Researcher: The target is an OmpH family outer membrane protein from Alcanivorax: MMKKWIAVFAVMLPALAMAESRVGVIDPIGALQAADNVKSRMSALEKELGADEQRLNSLRQEVGKMQEKMQKEGMTMSSDQQEQMQTEGQQKMIEIQSLQRKLQKRANDAQRELLQEMEPKLQSAVAEVAKKENLDLVVSAQAVIYTKPDLDITEAVTKQLNKMK

The starting minibinder is: SSPEERARELADELIALIENPVKFDQKRYKELNDEFMEVLKGNKRNPTVKRIGREVLKESQEHGVGAAAVVLLQLRLQGV

In silico complex, binder last:
């Protein structure tokens, strides 16, 4: 009685993998503000504008003292003395307004320059962190109501920014 | 709410310093501004805190005070 071999076919079913998206959350402004480059640029801006800000403050104090003197002593001053003080005060007010406009313009220019340089660097730093952490999507913290703390990549992005030059 | 009250307190002191140039204390201004920025950082979705921040920004810009602080405040309030 001959026994025949029974061939058994093992069917290997592929494991069905459920795709799961990995998400990071970033405060993009917080990442920039904590970056060494941005801190250094703000310190340099303070040094650049320090003298103008001090001069502006001194002029405001001088005008304030002139106004107080006119209120207290105006009746004992001659017409020529009053006119001279008024002319001097007007010249100081013109300089105050000029310094205010200069400082406002410089701050606006500095913000624009910072964003123009740092926006592409931020984008690259986020992409690099996302690659390292296998993230599929990164969203702004301002766009989410709730997030687990371990999804926050803000510090990692700042660290990546600090490596870039 | 505590963050809104703290932001209001800091903003009121900052604006008083900015609007009163005869008594402008730059060291006190920096201390207040640093603390105010920390409140903004901790409350980035709070519309009341952001509105208070826009008041401080407007006053600082109009008086030409704290140009570097203005840059950081503009970034926080206006976005990227």
């Amino acid at each position: 009685m001959m026994k025949k071999w029974i061939a058994v076919f093992a069917v290997m079913l592929p494991a069905l993998a459920m795709a799961e998206s990995r998400v990071g959350v970033i405060d993009p402004i917080g990442a920039l503000q904590a970056a060494d480059n941005v801190k250094s640029r703000m310190s340099a801006l303070e040094k650049e504008l320090g003298a103008d800000e001090q001069r502006l403050n001194s002029l405001r104090q001088e005008v304030g003292k002139m106004q107080e003197k006119m209120q207290k002593e105006g009746m004992t001053m001659s017409s020529d003395q009053q006119e001279q003080m008024q002319t001097e005060g007007q010249q100081k007010m013109i300089e105050i307004q000029s310094l205010q406009r200069k400082l406002q313009k410089r701050a606006n220019d500095a913000q624009r320059e910072l964003l123009q340089e740092m926006e592409p660097k931020l984008q690259s730093a986020v992409a690099e962190v996302a690659k390292k952490e296998n993230l599929d999507l990164v969203v702004s913290a301002q766009a989410v109501i709730y997030t687990k703390p371990d999804l926050d990549i803000t510090e990692a992005v700042t660290k990546q920014l600090n490596k870039m030059k | 709410s505590s963050p809104e009250e703290r932001a209001r307190e800091l903003a009121d002191e900052l604006i008083a310093l900015i609007e009163n140039p005869v008594k402008f204390d730059q060291k006190r201004y920096k201390e207040l501004n640093d603390e105010f920025m920390e409140v903004l950082k901790g409350n980035k979705r709070n519309p009341t805190v952001k509105r208070i921040g826009r008041e401080v920004l407007k006053e600082s810009q109009e008086h030409g005070v704290g140009a570097a602080a203005v840059v950081l405040l503009q970034l926080r309030l206006q976005g990227v």

Modeller: All structures and binding outcomes here are computed predictions, not measurements.

Researcher: What do Ala67→Asp and Val71→Trp do in the binder's fourth helix?

Modeller: The mutant ranks far lower. Ala67's backbone hydrogen-bonds to target Glu53, whereas Asp67 puts a like charge beside it. Trp71 loses valine's packing against target Met42, Ala107 and Gln111, and the binder shifts. Repulsion, bulk or both could be responsible.

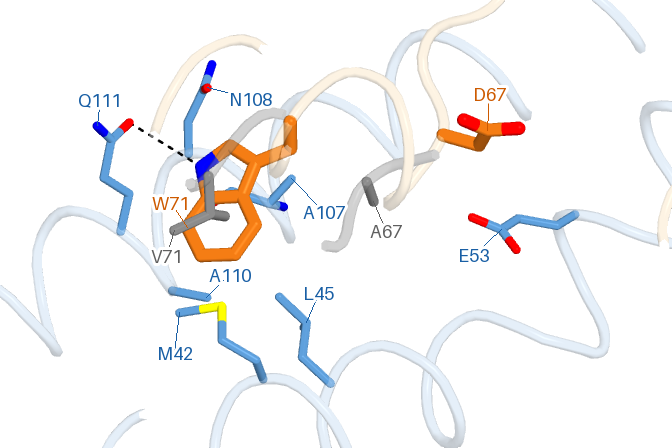
Ala67→Asp and Val71→Trp, with old side chains gray, new ones orange, and target residues including Met42, Glu53 and Ala107 blue. Throughout, dashed lines are the polar contacts of just the one model drawn; the discussion ignores those that don't recur across predictions.

Researcher: And Leu75→Lys, in the same helix?

Modeller: The modelled interface deteriorates sharply. Leu75 rests against target Ile29, Gln111 and Leu115, but with lysine no reliable binding arrangement emerges. This largely hydrophobic patch probably accommodates a charge poorly.

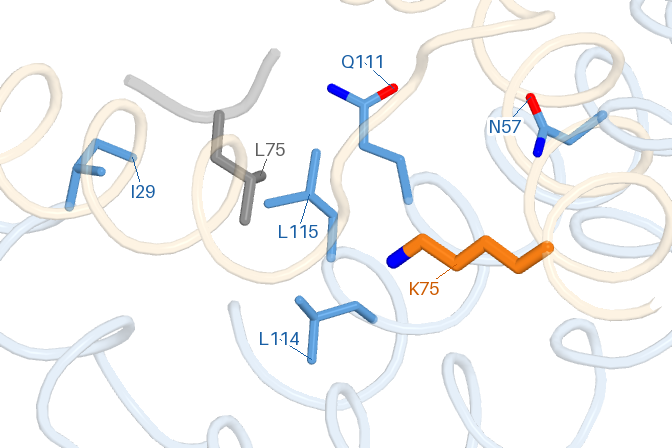
Leu75→Lys overlaid on the earlier pose, with target Ile29, Gln111 and Leu115.

Researcher: What about Phe24→Tyr in a loop, together with Val71→Arg?

Modeller: That pair ranks much lower. Phe24 ordinarily touches target Asn57 and Val71 meets target Met42, but the mutant cannot be placed confidently. Burying arginine is a plausible cause, though tyrosine may contribute.

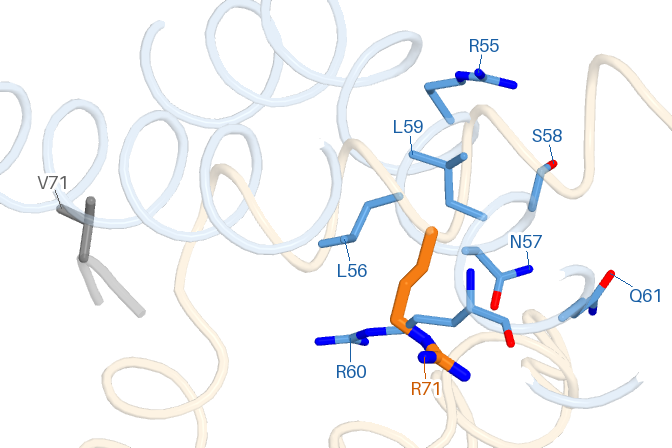
Val71→Arg overlaid on the earlier pose, with target Leu56, Asn57 and Arg60.

Researcher: How does Val80→Leu fare, at the binder's C-terminus?

Modeller: It ranks higher and becomes the template, the design that changes are made on. Leucine keeps valine's contacts with target Pro28 and Ile29 and trades Glu119 for Leu32, so its extra reach seems to find a more hydrophobic partner.

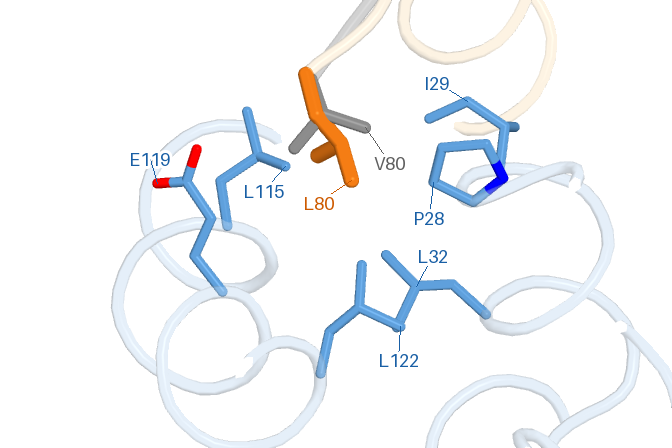
Val80→Leu with target Pro28, Ile29, Leu32 and Glu119.

Researcher: What happens with Leu75→Phe?

Modeller: It ranks far below the template. The ring still meets target Ile29 and Leu115, swapping Gln111 for Leu114, while binder Pro21 and Lys44 lose contacts elsewhere. Hydrophobicity alone seems insufficient, and the rigid ring may disturb how the binder sits.

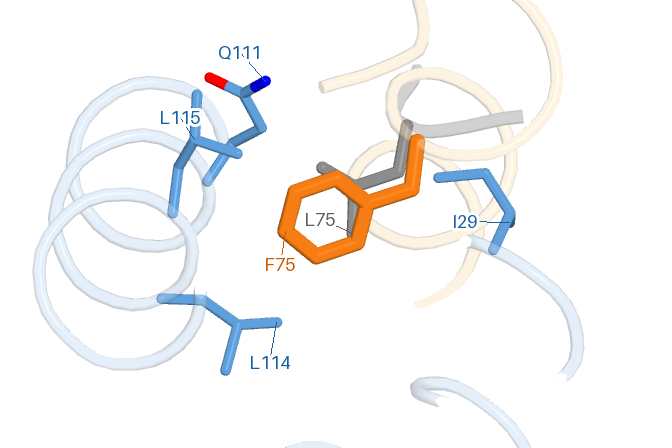
Leu75→Phe with target Ile29, Gln111, Leu114 and Leu115.

Researcher: And Lys30→Arg in the second helix, with Ala67→Val?

Modeller: The modelled interface improves, and both changes join the template. Arg30 forms a salt bridge with target Glu46, where the template's lysine has no stable contact. Val67 keeps alanine's contacts with target Glu53 and Leu103 and adds Leu49 and Ala107, apparently filling a hydrophobic space. Either change could supply the gain.

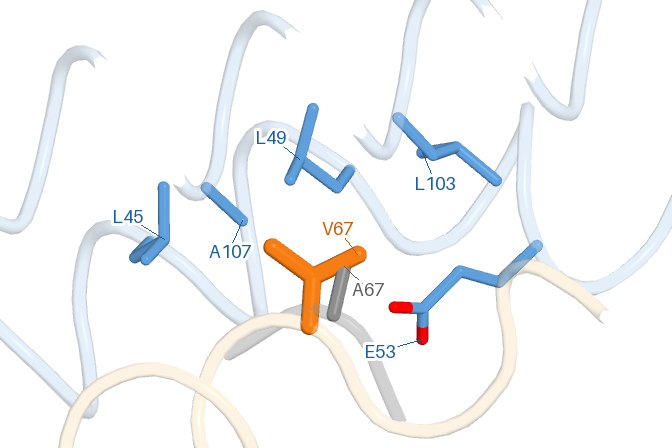
Ala67→Val with target Leu49, Glu53, Leu103 and Ala107.

Researcher: What if two loop neighbours swap, Lys44→Arg and Arg45→Lys?

Modeller: This mutant ranks lower. Position 44 loses its salt bridge to target Asp27, and position 45 leaves target Ile145 and hydrogen-bonds to the backbone of Ala141 and Val144 instead of Gln142. Charge is conserved, so side-chain geometry presumably matters.

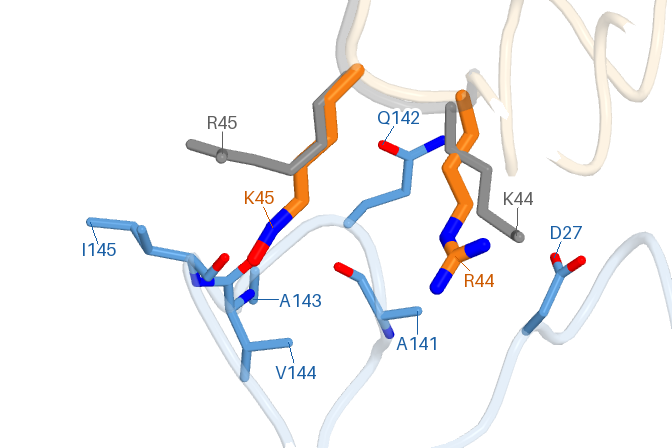
Lys44→Arg and Arg45→Lys with target Asp27, Gln142 and Ile145.

Researcher: What does Pro21→Trp do, in the loop after the first helix?

Modeller: The ranking falls steeply. Pro21 lies against target Arg60 and Gln61, with a backbone hydrogen bond to the latter, whereas tryptophan leaves the binder without a dependable placement. The loop may need proline's rigidity or compactness.

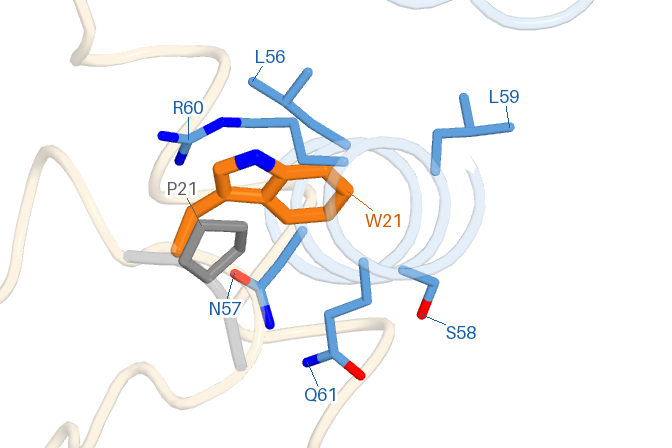
Pro21→Trp overlaid on the earlier pose, with target Arg60 and Gln61.

Researcher: And Pro21→Asn with Gly64→Phe, in the loop before the fourth helix?

Modeller: Together they rank lower. Asn21 retains target Arg60 but loses Gln61. Phe64 packs against target Leu103 and Gln104, where glycine makes little contact. The loss at 21 may outweigh that packing, or the ring may itself be costly.

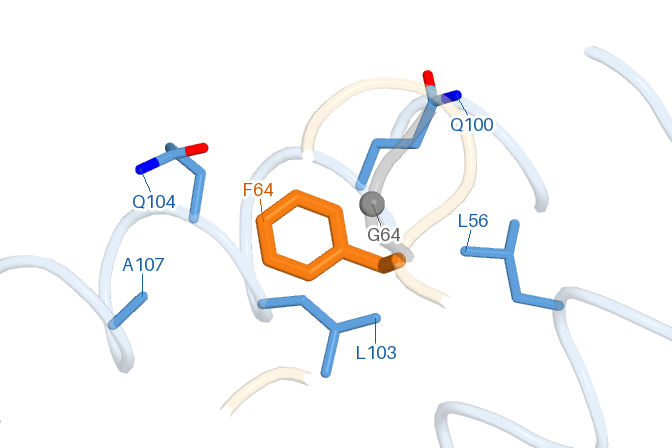
Gly64→Phe with target Leu56, Leu103 and Gln104.

Researcher: How about Gly79→Ile, in the binder's tail?

Modeller: The modelled interface deteriorates greatly. Glycine only grazes target Ile29. Ile79 gains a backbone hydrogen bond to target Gln111, but binder Leu80 comes away from target Ile29. Glycine's flexibility may be what lets the tail settle.

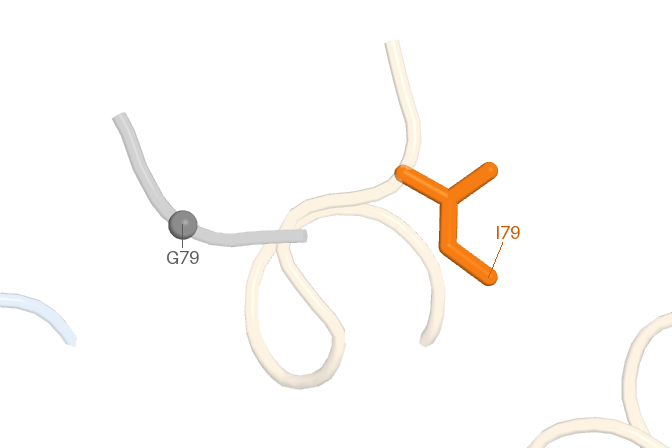
Gly79→Ile with the old binder overlaid on the new pose and no target residue near enough to draw.

Researcher: What comes of Glu62→Thr in the third helix, plus Gly64→Tyr?

Modeller: A much lower ranking. Position 62 stays at the fringe, near target Gln100. Tyr64 presses against target Leu56, Leu103 and Gln104, but the binder moves and its Pro21, Lys44 and His63 lose contacts. Both mutants with a ring at 64 fall behind, suggesting limited room, although neither isolates that change.

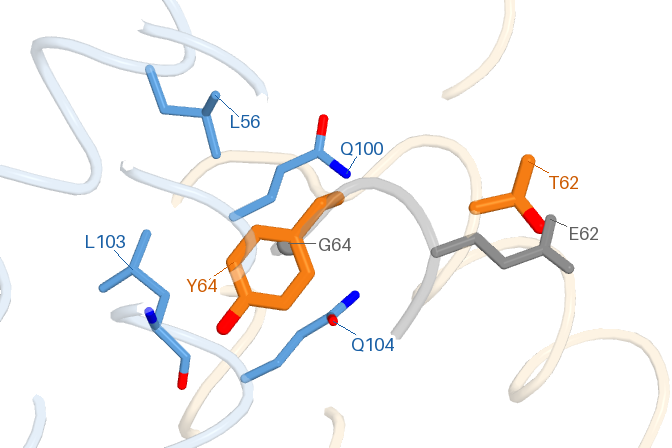
Glu62→Thr and Gly64→Tyr with target Leu56, Gln100, Leu103 and Gln104.

Researcher: And Lys41→Ala, Glu59→Ala and Gln74→Met, in the second, third and fourth helices?

Modeller: The mutant ranks higher, so all three enter the template. Met74 keeps glutamine's contact with target Gln111 and adds Ala107, which suits a flexible nonpolar chain. Neither alanine contacts the target steadily, though binder Glu62 and His63 gain hydrogen bonds to target Gln100 and Arg60. The credit cannot be divided among the changes.

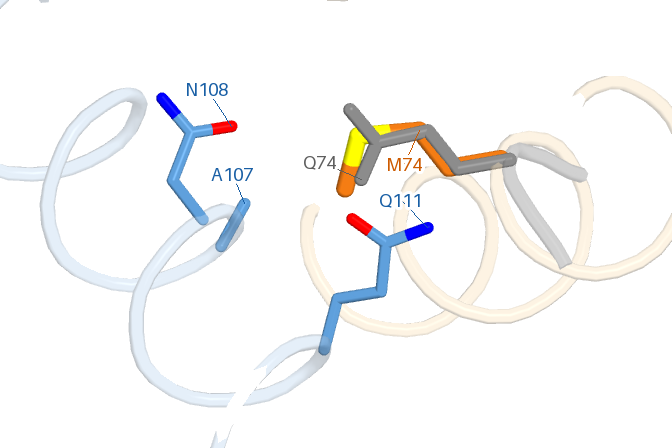
Gln74→Met with target Ala107, Asn108 and Gln111.

Researcher: What about two loop changes, Pro21→Ala and Val65→Ala?

Modeller: They rank far lower. Ala21 holds target Arg60 but loses Gln61, while position 65 only brushes the target either way. Every mutant replacing Pro21 so far does worse, even with a small residue, which hints that its backbone constraint matters. Val65→Ala may share the blame.

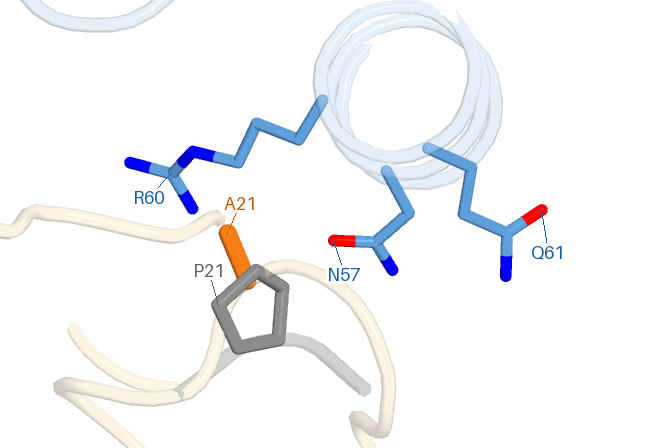
Pro21→Ala with target Asn57, Arg60 and Gln61.

Researcher: How do Gln26→Lys in the second helix and Val70→Ile in the fourth compare?

Modeller: The ranking is essentially unchanged, and the template stays. Position 26 has no lasting target contact before or after. Ile70 turns a glancing contact with target Ala107 into packing, without evident benefit.

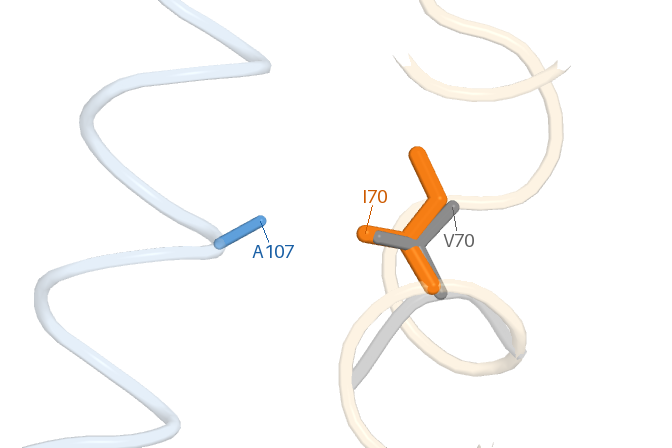
Val70→Ile with target Ala107.

Researcher: And Glu19→Asn in the first helix, with Lys44→Leu?

Modeller: This mutant ranks about level, and neither change is kept. Position 19 still skims target Arg60. Leu44 lies against target Asp27, Ala141 and Gln142 just as lysine does, so a positive charge there appears dispensable in this template.

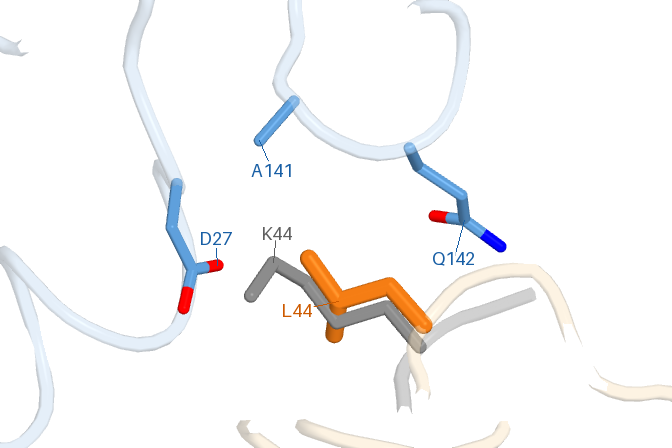
Lys44→Leu with target Asp27, Ala141 and Gln142.

Researcher: What happens with Lys44→Glu, Leu75→Met and Arg76→Glu?

Modeller: The modelled interface deteriorates severely. Glu44 brings a negative charge near target Asp27, while Glu76, in the fourth helix, forfeits arginine's salt bridge to that same residue. Met75 keeps target Leu114 and gains Leu32 but loses Ile29 and Leu115. Mismatched charge is a likely cause, perhaps compounded by the altered packing.

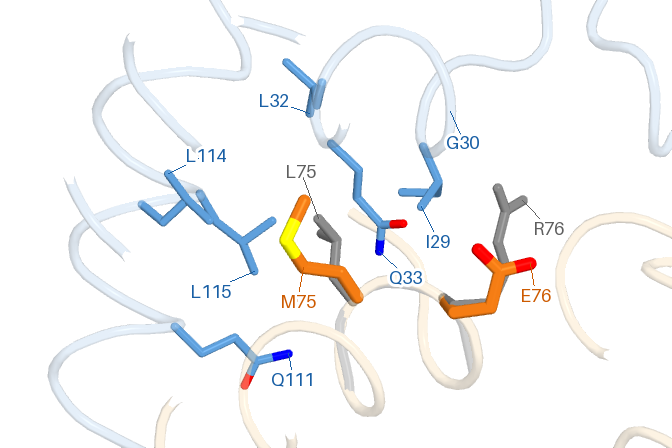
Leu75→Met and Arg76→Glu with target Ile29, Leu32, Gln33 and Leu114.

Researcher: Which design leads overall?

Modeller: The template carrying Lys30→Arg, Lys41→Ala, Glu59→Ala, Ala67→Val, Gln74→Met and Val80→Leu. It ranks far above the start, with a confidently predicted interface: SSPEERARELADELIALIENPVKFDQKRYRELNDEFMEVLAGNKRNPTVKRIGREVLKASQEHGVGVAAVVLLMLRLQGL

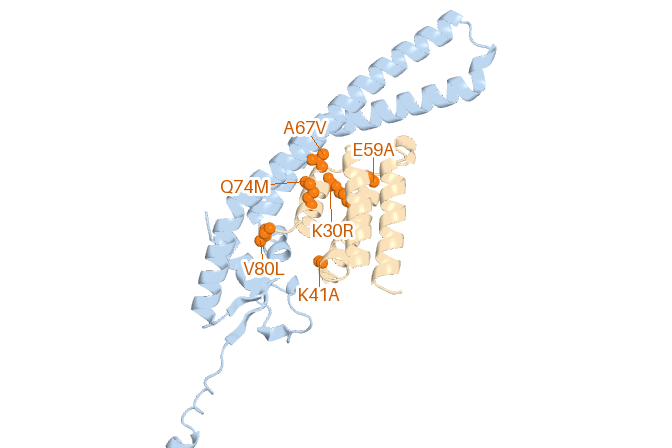
The final complex, with the target pale blue, the binder pale orange and side chains that differ from the start as orange spheres.

Researcher: What does this target want from a binder?

Modeller: The predictions favor moderately sized nonpolar side chains along the binder's fourth helix and tail. Val67 meets target Leu49 and Leu103, Val71 meets target Met42, and Met74 meets target Ala107. Leu75 and Leu80 share target Ile29.

Around that strip, they favor binder Arg30 and Arg76 opposite target Glu46 and Asp27, Arg45 against target Gln142 and Ile145, and Pro21 against target Arg60 and Gln61. Binder position 44 accepts lysine or leucine.

They disfavor lysine or phenylalanine at binder position 75, tryptophan at 21 and isoleucine in place of Gly79. With less certainty, since the changes come in combination, they also argue against large side chains at 64 and 71, and against acidic ones facing target Asp27 or Glu53.